The target is an alpha/beta hydrolase from Inconstantimicrobium porci.

Target sequence: MKENIAVIFPGIAYTCQERLLIECANKYKTIGYDVVNINFSSVEFDMNKTLQYNFNLTKDIILNQIKDIDFDKYEDVVFLSKSIGTSCAAWLEDYLNINVRQFFLTPIPLCLEYLKNTENVMAMVIGTKDKFIDFKEVESFCQRNNIKCLIFKDVGHSLKYKVDDGETEKLNERVVETVTRRYEV

Starting minibinder sequence: SAVEFLKSLTEEEIEELKDVAEKAGVDSDVFADLDPDDPDDVEFLFFLAHEYPEIAEYLQKVMERKQ

Predicted complex (target, then binder):
């Protein structure tokens, strides 16, 4: 039986240790996936540079952290990504010239610029109050490309309800279920 | 690091930032829920600094003041 792998790409400050990404990683492990958490702690992000500049700083860090992975050994390769990590995952798929199953949490406009293969995108998740991108643009992109789109009302880029932790747990459960499904069209 | 600095912003520094942002033309409602303990709000501050030189300049001054 071939193994399966999930590579998880964080944001600038939204690390793979955030609750939602931990819950996703734990579910992947439970269903038999190897899990690789990308770590940007060594990246010298610069407030005085462009988002493109800061994204470019992540490339060598990512390549170093995945250098020993032979993706051809795996039956299912998943890229799960959050925020700027969505741009990283989109770029990496094209750079390596591989096909993976992509799940984008709170995609940013830069992600859509790097995305070459919309057929590989299994789902996108966005809140209606996200400040980084108009959720209607994400919805329209998903409709045009036949991509599953989860839209959470009154939720921002953090994918949580600030005053209703029970609803955040329900949101997390729905996201975890979506990104850990092994079957696809 | 820039991320650790942004997480260290106090309520007073955030209120000062709101004033700087308003003078630069940024709608103060953008800052209504800003929480430096929320990683996504930290990323949003990164974005604002990129888009508004006045915000970047203020944040740089605060960072130098804390050292």
């Amino acid at each position: 039986m071939k193994e399966n792998i999930a590579v998880i790409f964080p944001g600038i400050a939204y690390t793979c240790q955030e609750r939602l990404l931990i819950e996703c990683a734990n579910k992947y492990k439970t269903i038999g996936y190897d899990v690789v958490n990308i770590n940007f702690s060594s990246v010298e992000f610069d407030m005085n540079k462009t988002l493109q500049y800061n994204f470019n700083l992540t490339k060598d860090i990512i390549l170093n952290q995945i250098k020993d992975i032979d993706f051809d050994k795996y039956e299912d390769v998943v890229f799960l990504s959050k925020s700027i990590g969505t741009s990283c995952a989109a770029w990496l798929e094209d750079y390596l010239n591989i096909n993976v199953r992509q799940f984008f949490l709170t995609p940013i406009p830069l992600c859509l610029e790097y995305l070459k293969n919309t057929e590989n995108v299994m789902a996108m998740v966005i809140g209606t109050k996200d400040k980084f991108i108009d959720f209607k643009e994400v919805e329209s992109f998903c409709q045009r490309n036949n991509i599953k789109c989860l839209i959470f009302k009154d939720v921002g880029h953090s994918l949580k309800y600030k005053v209703d932790d029970g609803e955040t747990e329900k949101l997390n459960e729905r996201v975890v279920e979506t990104v850990t499904r092994r079957y696809e069209v | 690091s820039a991320v650790e600095f942004l997480k260290s912003l106090t309520e007073e520094e955030i209120e000062e930032l709101k004033d700087v942002a308003e003078k630069a033309g940024v709608d103060s409602d953008v800052f209504a829920d800003l929480d430096p303990d929320d990683p996504d709000d930290v990323e949003f501050l990164f974005f604002l600094a990129h888009e508004y030189p006045e915000i970047a300049e203020y944040l740089q001054k605060v960072m130098e003041r804390k050292q």

Every structure and every effect on binding described here comes from computation, not measurement.

## Trial 1: Glu43 and Phe46

The binder receives aspartate in place of Glu43 and leucine in place of Phe46, both in helix 3. Glu43 hydrogen-bonds to the target's Ser83 and the backbone of Ile12 and Ala13; Phe46 lies against target Ile12, Phe45, Asp46 and Met47. Predicted recognition of the target is better, and this variant becomes the parent, the basis for further substitutions.

Asp43 gives up Ser83 but bonds to the target backbone at Ile12, Ala13 and Tyr14, while Leu46 retains Ile12. The shorter carboxylate may fit this loop better, although either substitution could be responsible.

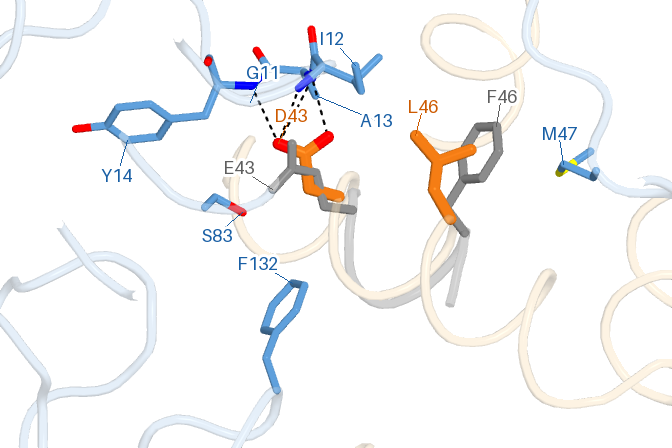
Aspartate in place of Glu43 and leucine in place of Phe46 (old side chains gray, new orange), with target Ile12, Ala13, Tyr14 and Met47 in blue. Only one of the repeated predictions is pictured each time, with dashes for its possible hydrogen bonds; the discussion ignores those that don't recur across predictions.

## Trial 2: His50

Threonine stands in place of His50, a helix 3 residue that touches target Thr50 and Leu51 and hydrogen-bonds to Asn54. For modelled binding, the substitution is beneficial, and it is carried forward. The threonine loses only Asn54, while binder Leu46 and Phe47 now reach target Phe45 and Leu51, respectively. A smaller side chain perhaps lets the helix settle closer.

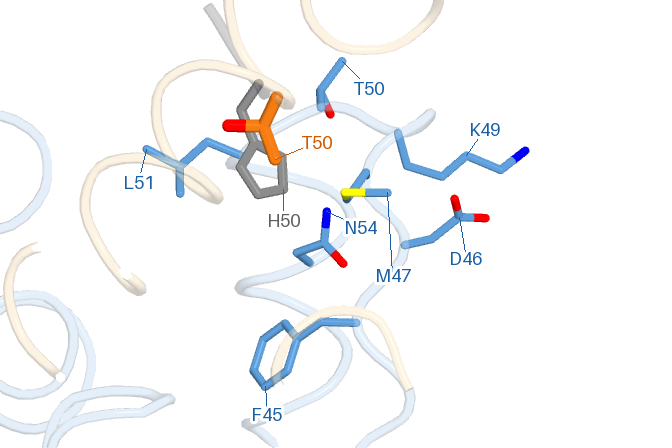
Threonine in place of His50, near target Thr50, Leu51 and Asn54.

## Trial 3: Asp38 and Leu59

This trial puts asparagine in place of Asp38, a loop residue salt-bridged to target Lys160, and valine in place of Leu59, which meets target Met47 from helix 4. We would expect weaker binding than the parent's, so neither is kept. Asn38 merely grazes target Ser158, and Val59 still meets Met47. The lost charge pair, the shorter hydrophobic side chain or both may be to blame.

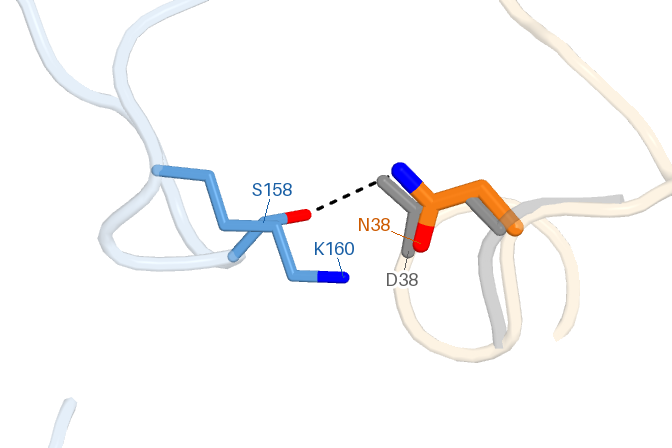
Asparagine in place of Asp38, with target Ser158 and Lys160.

## Trial 4: Lys7 and Asp40

Tryptophan goes in place of Lys7, which has no stable target contact from helix 1, and lysine in place of Asp40, which pairs with target Lys82 from helix 3 and touches Tyr14, His157 and Ser158. The calculation suggests far poorer binding, and the parent stays. The variant cannot be placed reliably on the target. Repulsion from Lys82 is a plausible cause, though the tryptophan may contribute.

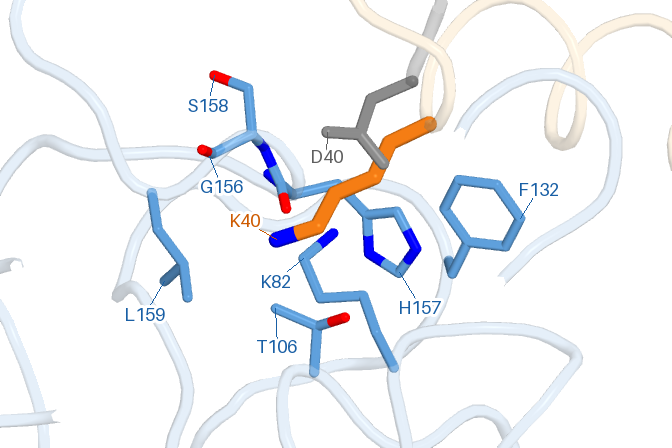
Lysine in place of Asp40, overlaid on the parent's pose near target Lys82, His157 and Ser158.

## Trial 5: Pro39, Ala49 and Leu59

The variant has threonine in place of Pro39, glycine in place of Ala49 and alanine in place of Leu59. Pro39, in helix 3, rests on target Ala13, Tyr14 and Glu18; the other two contact target Met47. The result is a large loss of predicted affinity, and all three are discarded.

Thr39 hydrogen-bonds to Glu18 but leaves Tyr14. Gly49 scarcely reaches Met47, and binder Phe5 loses it. New contacts from binder Thr50 to Met47 apparently cannot offset thinner packing or a helix loosened by glycine.

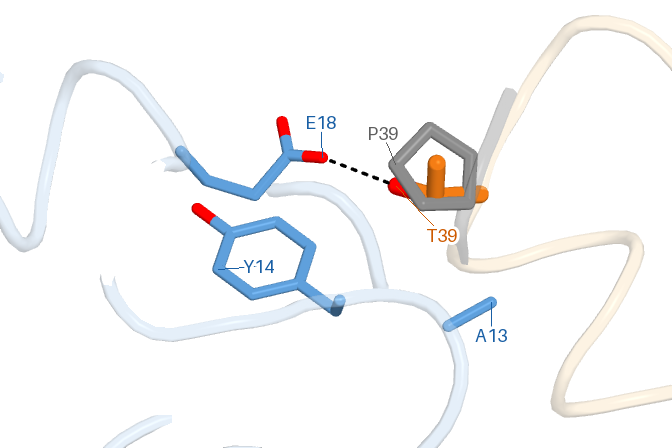
Threonine in place of Pro39, beside target Ala13, Tyr14 and Glu18.

## Trial 6: Ala49

Proline goes in place of Ala49, the helix 3 neighbour of target Met47. Following this substitution, the binder is predicted to bind less tightly, so alanine stays. Pro49 only brushes Met47 and binder Leu59 loses it, although binder Asp40 and Phe47 gain contacts. Lacking an amide hydrogen, proline probably distorts the helix.

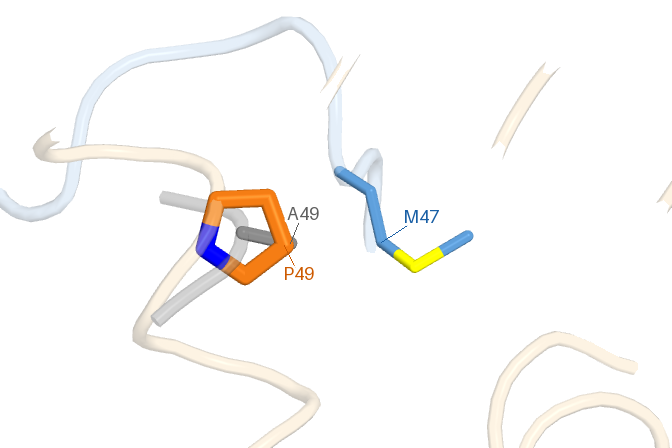
Proline in place of Ala49, next to target Met47.

## Trial 7: Phe44

Tyrosine stands in place of Phe44, which leans on target Lys131 and Phe132 from helix 3. Predicted recognition is essentially unchanged, and the parent is retained. Tyr44 has the same partners, suggesting that the ring does the work and the hydroxyl adds little.

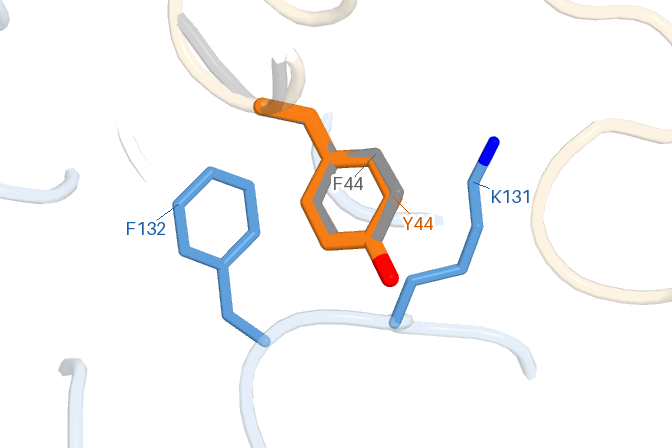
Tyrosine in place of Phe44, with target Lys131 and Phe132.

## Trial 8: Phe5, Asp43 and Ala49

The binder takes tyrosine in place of Phe5 in helix 1, asparagine in place of Asp43 and methionine in place of Ala49. Phe5 and Ala49 touch target Met47, while Asp43 bonds to the target's loop backbone. For computed binding, the combination is very harmful, and it is dropped. No dependable bound structure emerges. A neutral amide may accept backbone hydrogen bonds less well than a carboxylate, but crowding around Met47 is also possible.

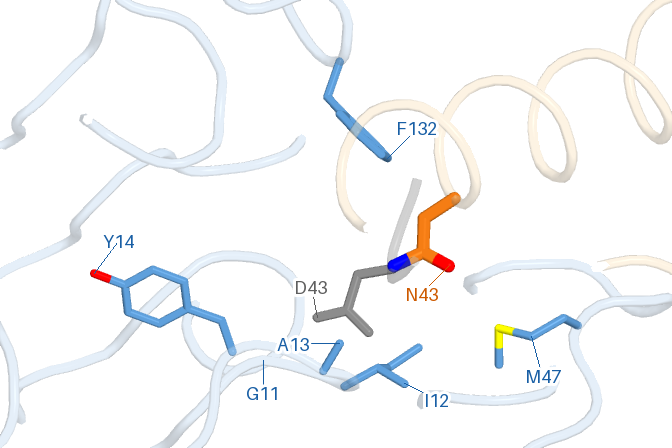
Asparagine in place of Asp43, near target Ile12, Ala13 and Tyr14.

## Trial 9: Phe44 and Ala56

Histidine goes in place of Phe44, the partner of target Lys131 and Phe132, and leucine in place of Ala56, which skims target Met47 and Asn48 from helix 4. Expected binding is weaker than the parent's, and neither is adopted.

His44 keeps both partners and Leu56 makes fuller contact, but binder Val30 loses its backbone hydrogen bond to Lys131. The more polar ring or the bulkier leucine may shift the binder.

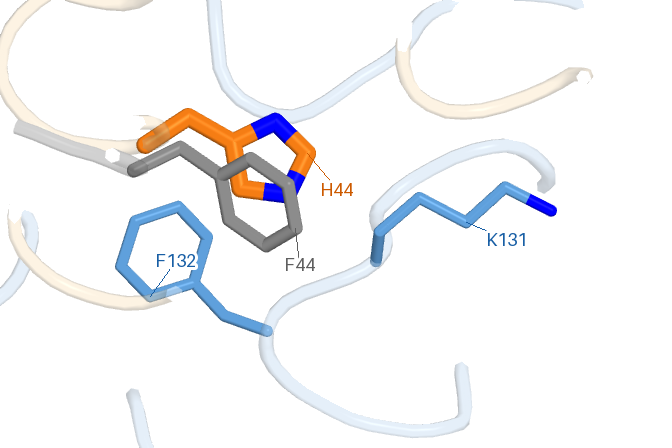
Histidine in place of Phe44, beside target Lys131 and Phe132.

## Trial 10: Phe47

Tyrosine stands in place of Phe47, which contacts target Leu51 and Phe132 from helix 3. Modelling suggests about the same binding, and the parent remains. Tyr47 preserves both contacts, so there appears to be room for a hydroxyl but little reward.

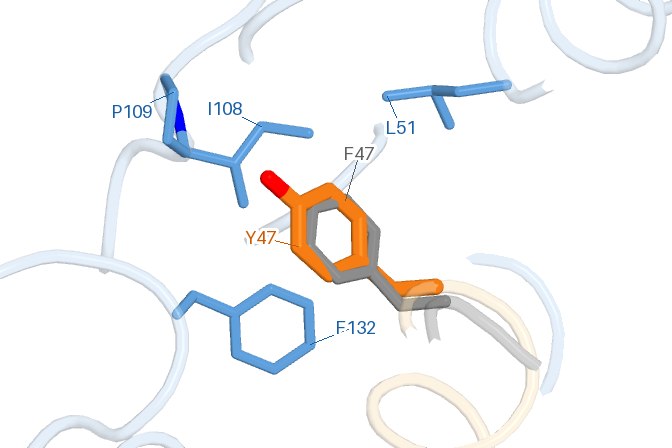
Tyrosine in place of Phe47, among target Leu51, Ile108, Pro109 and Phe132.

## Trial 11: Phe5, Asp43 and Leu46

This variant has valine in place of Phe5, histidine in place of Asp43 and isoleucine in place of Leu46. Phe5 touches target Met47, Asp43 holds the target's loop backbone, and Leu46 meets target Ile12, Phe45 and Met47. Predicted affinity falls sharply, and the set is discarded. The bound arrangement is too uncertain to interpret. As in trial 8, removing the carboxylate is a likely cause, but both trials also alter Phe5.

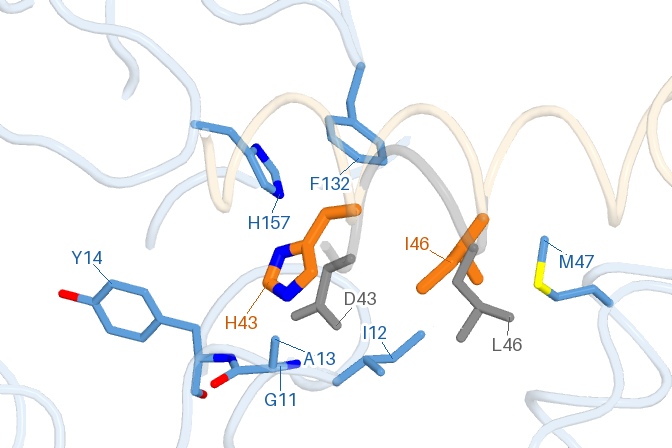
Histidine in place of Asp43 and isoleucine in place of Leu46, near target Ile12, Ala13, Tyr14 and Met47.

## Trial 12: Glu51

Glutamine goes in place of Glu51, a helix 3 residue that hardly reaches target Leu51. This binder is expected to bind about as tightly as the parent, which is kept. Gln51 is similarly peripheral, so the charge seems unimportant.

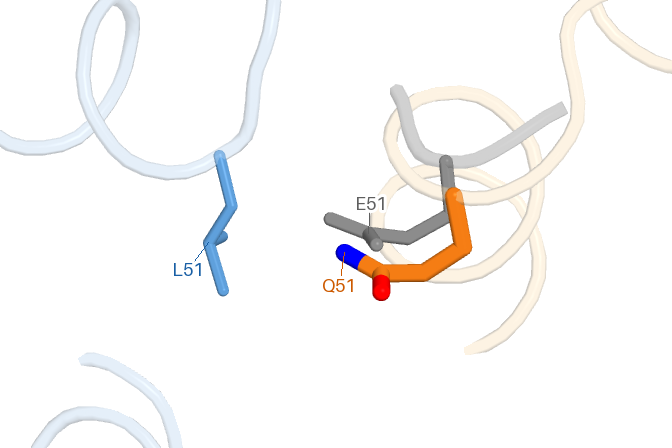
Glutamine in place of Glu51, near target Leu51.

## Trial 13: Pro39

Alanine stands in place of Pro39, which sits against target Ala13, Tyr14 and Glu18. Modelled recognition is intact but no better, so proline stays. Ala39 loses Glu18, binder Ala2 and Leu6 leave target Met47, and binder Leu46 leaves target Phe45. These contacts appear dispensable.

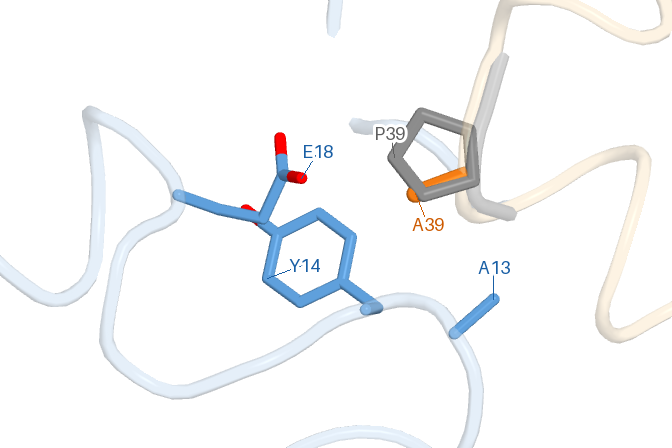
Alanine in place of Pro39, with target Ala13, Tyr14 and Glu18.

## Trial 14: Asp33, Ala56 and Leu59

The substitutions are asparagine in place of Asp33, glutamate in place of Ala56 and valine in place of Leu59. Asp33 touches target Lys162 from a loop, Ala56 grazes target Met47 and Asn48, and Leu59 rests on Met47. For predicted binding, the combination is strongly harmful, and it is rejected.

Asn33 forms a backbone hydrogen bond with Lys162, Glu56 meets Asn48 and Val59 retains Met47. The contacts do not explain so large a decline, though a charge beside a hydrophobic patch could be costly.

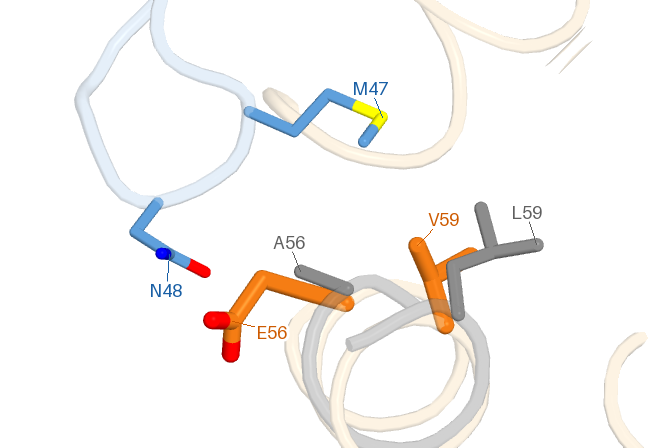
Glutamate in place of Ala56 and valine in place of Leu59, beside target Met47 and Asn48.

## Trial 15: Val30

Alanine goes in place of Val30, a loop residue whose backbone hydrogen-bonds to target Lys131. We would expect binding on par with the parent's, and valine is retained. The bond persists, presumably because it needs no particular side chain.

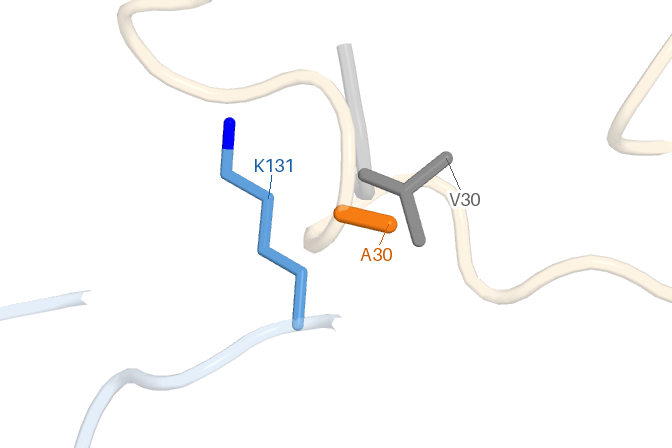
Alanine in place of Val30, with target Lys131.

## Trial 16: Asp38, Phe47 and Glu51

The binder receives glutamate in place of Asp38, tyrosine in place of Phe47 and histidine in place of Glu51. Asp38 pairs with target Lys160, Phe47 contacts target Leu51 and Phe132, and Glu51 just brushes Leu51. The calculation suggests better binding, and all three are kept.

Glu38 preserves the salt bridge, Tyr47 keeps both partners, and His51 now lies against Leu51, while binder Ala2, Val3 and Leu6 lose contacts. Since tyrosine alone is neutral, the gain may come from histidine packing, the longer acid or the combination.

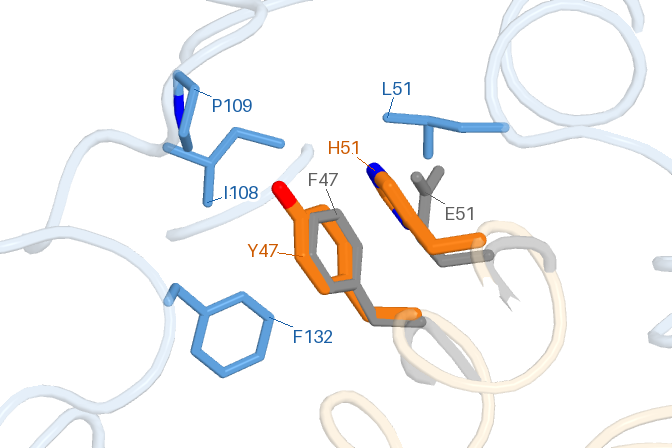
Tyrosine in place of Phe47 and histidine in place of Glu51, among target Leu51, Ile108, Pro109 and Phe132.

## What the target wants

The best design combines the substitutions of trials 1, 2 and 16 and is predicted to bind far better than the start, with a confidently modelled interface.

Final sequence: SAVEFLKSLTEEEIEELKDVAEKAGVDSDVFADLDPDEPDDVDFLLYLATHYPEIAEYLQKVMERKQ

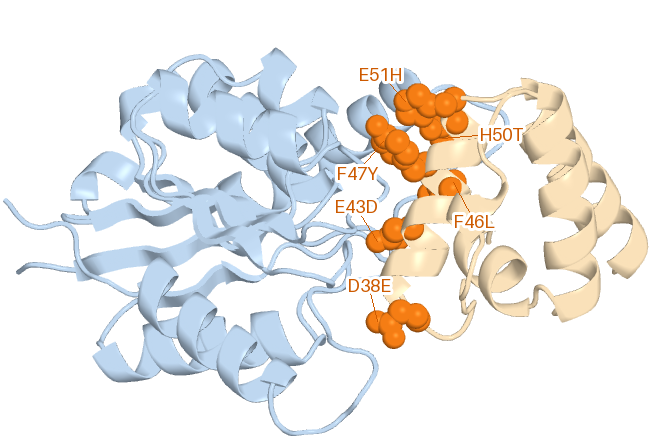
The final complex, with the target pale blue, the binder pale orange and side chains that differ from the start as orange spheres.

The predictions favor an interface carried by binder helix 3 and anchored by acids: Asp43 at the backbone of target Ile12 to Tyr14, Asp40 at target Lys82, and aspartate or glutamate at loop position 38 for target Lys160. Every variant lacking one of these charges fares worse, although each also carries other substitutions.

They also favor phenylalanine or tyrosine at binder positions 44 and 47 against target Phe132, a compact threonine at 50 and, on less direct evidence, leucine at 46 and histidine at 51. Target Met47 seems best enclosed by binder Phe5, Leu46, Ala49 and Leu59, whereas positions 30 and 39 tolerate alanine. The predictions argue against proline at 49, and against combinations that neutralize or reverse the anchoring acids, shorten Leu59 or enlarge Ala56.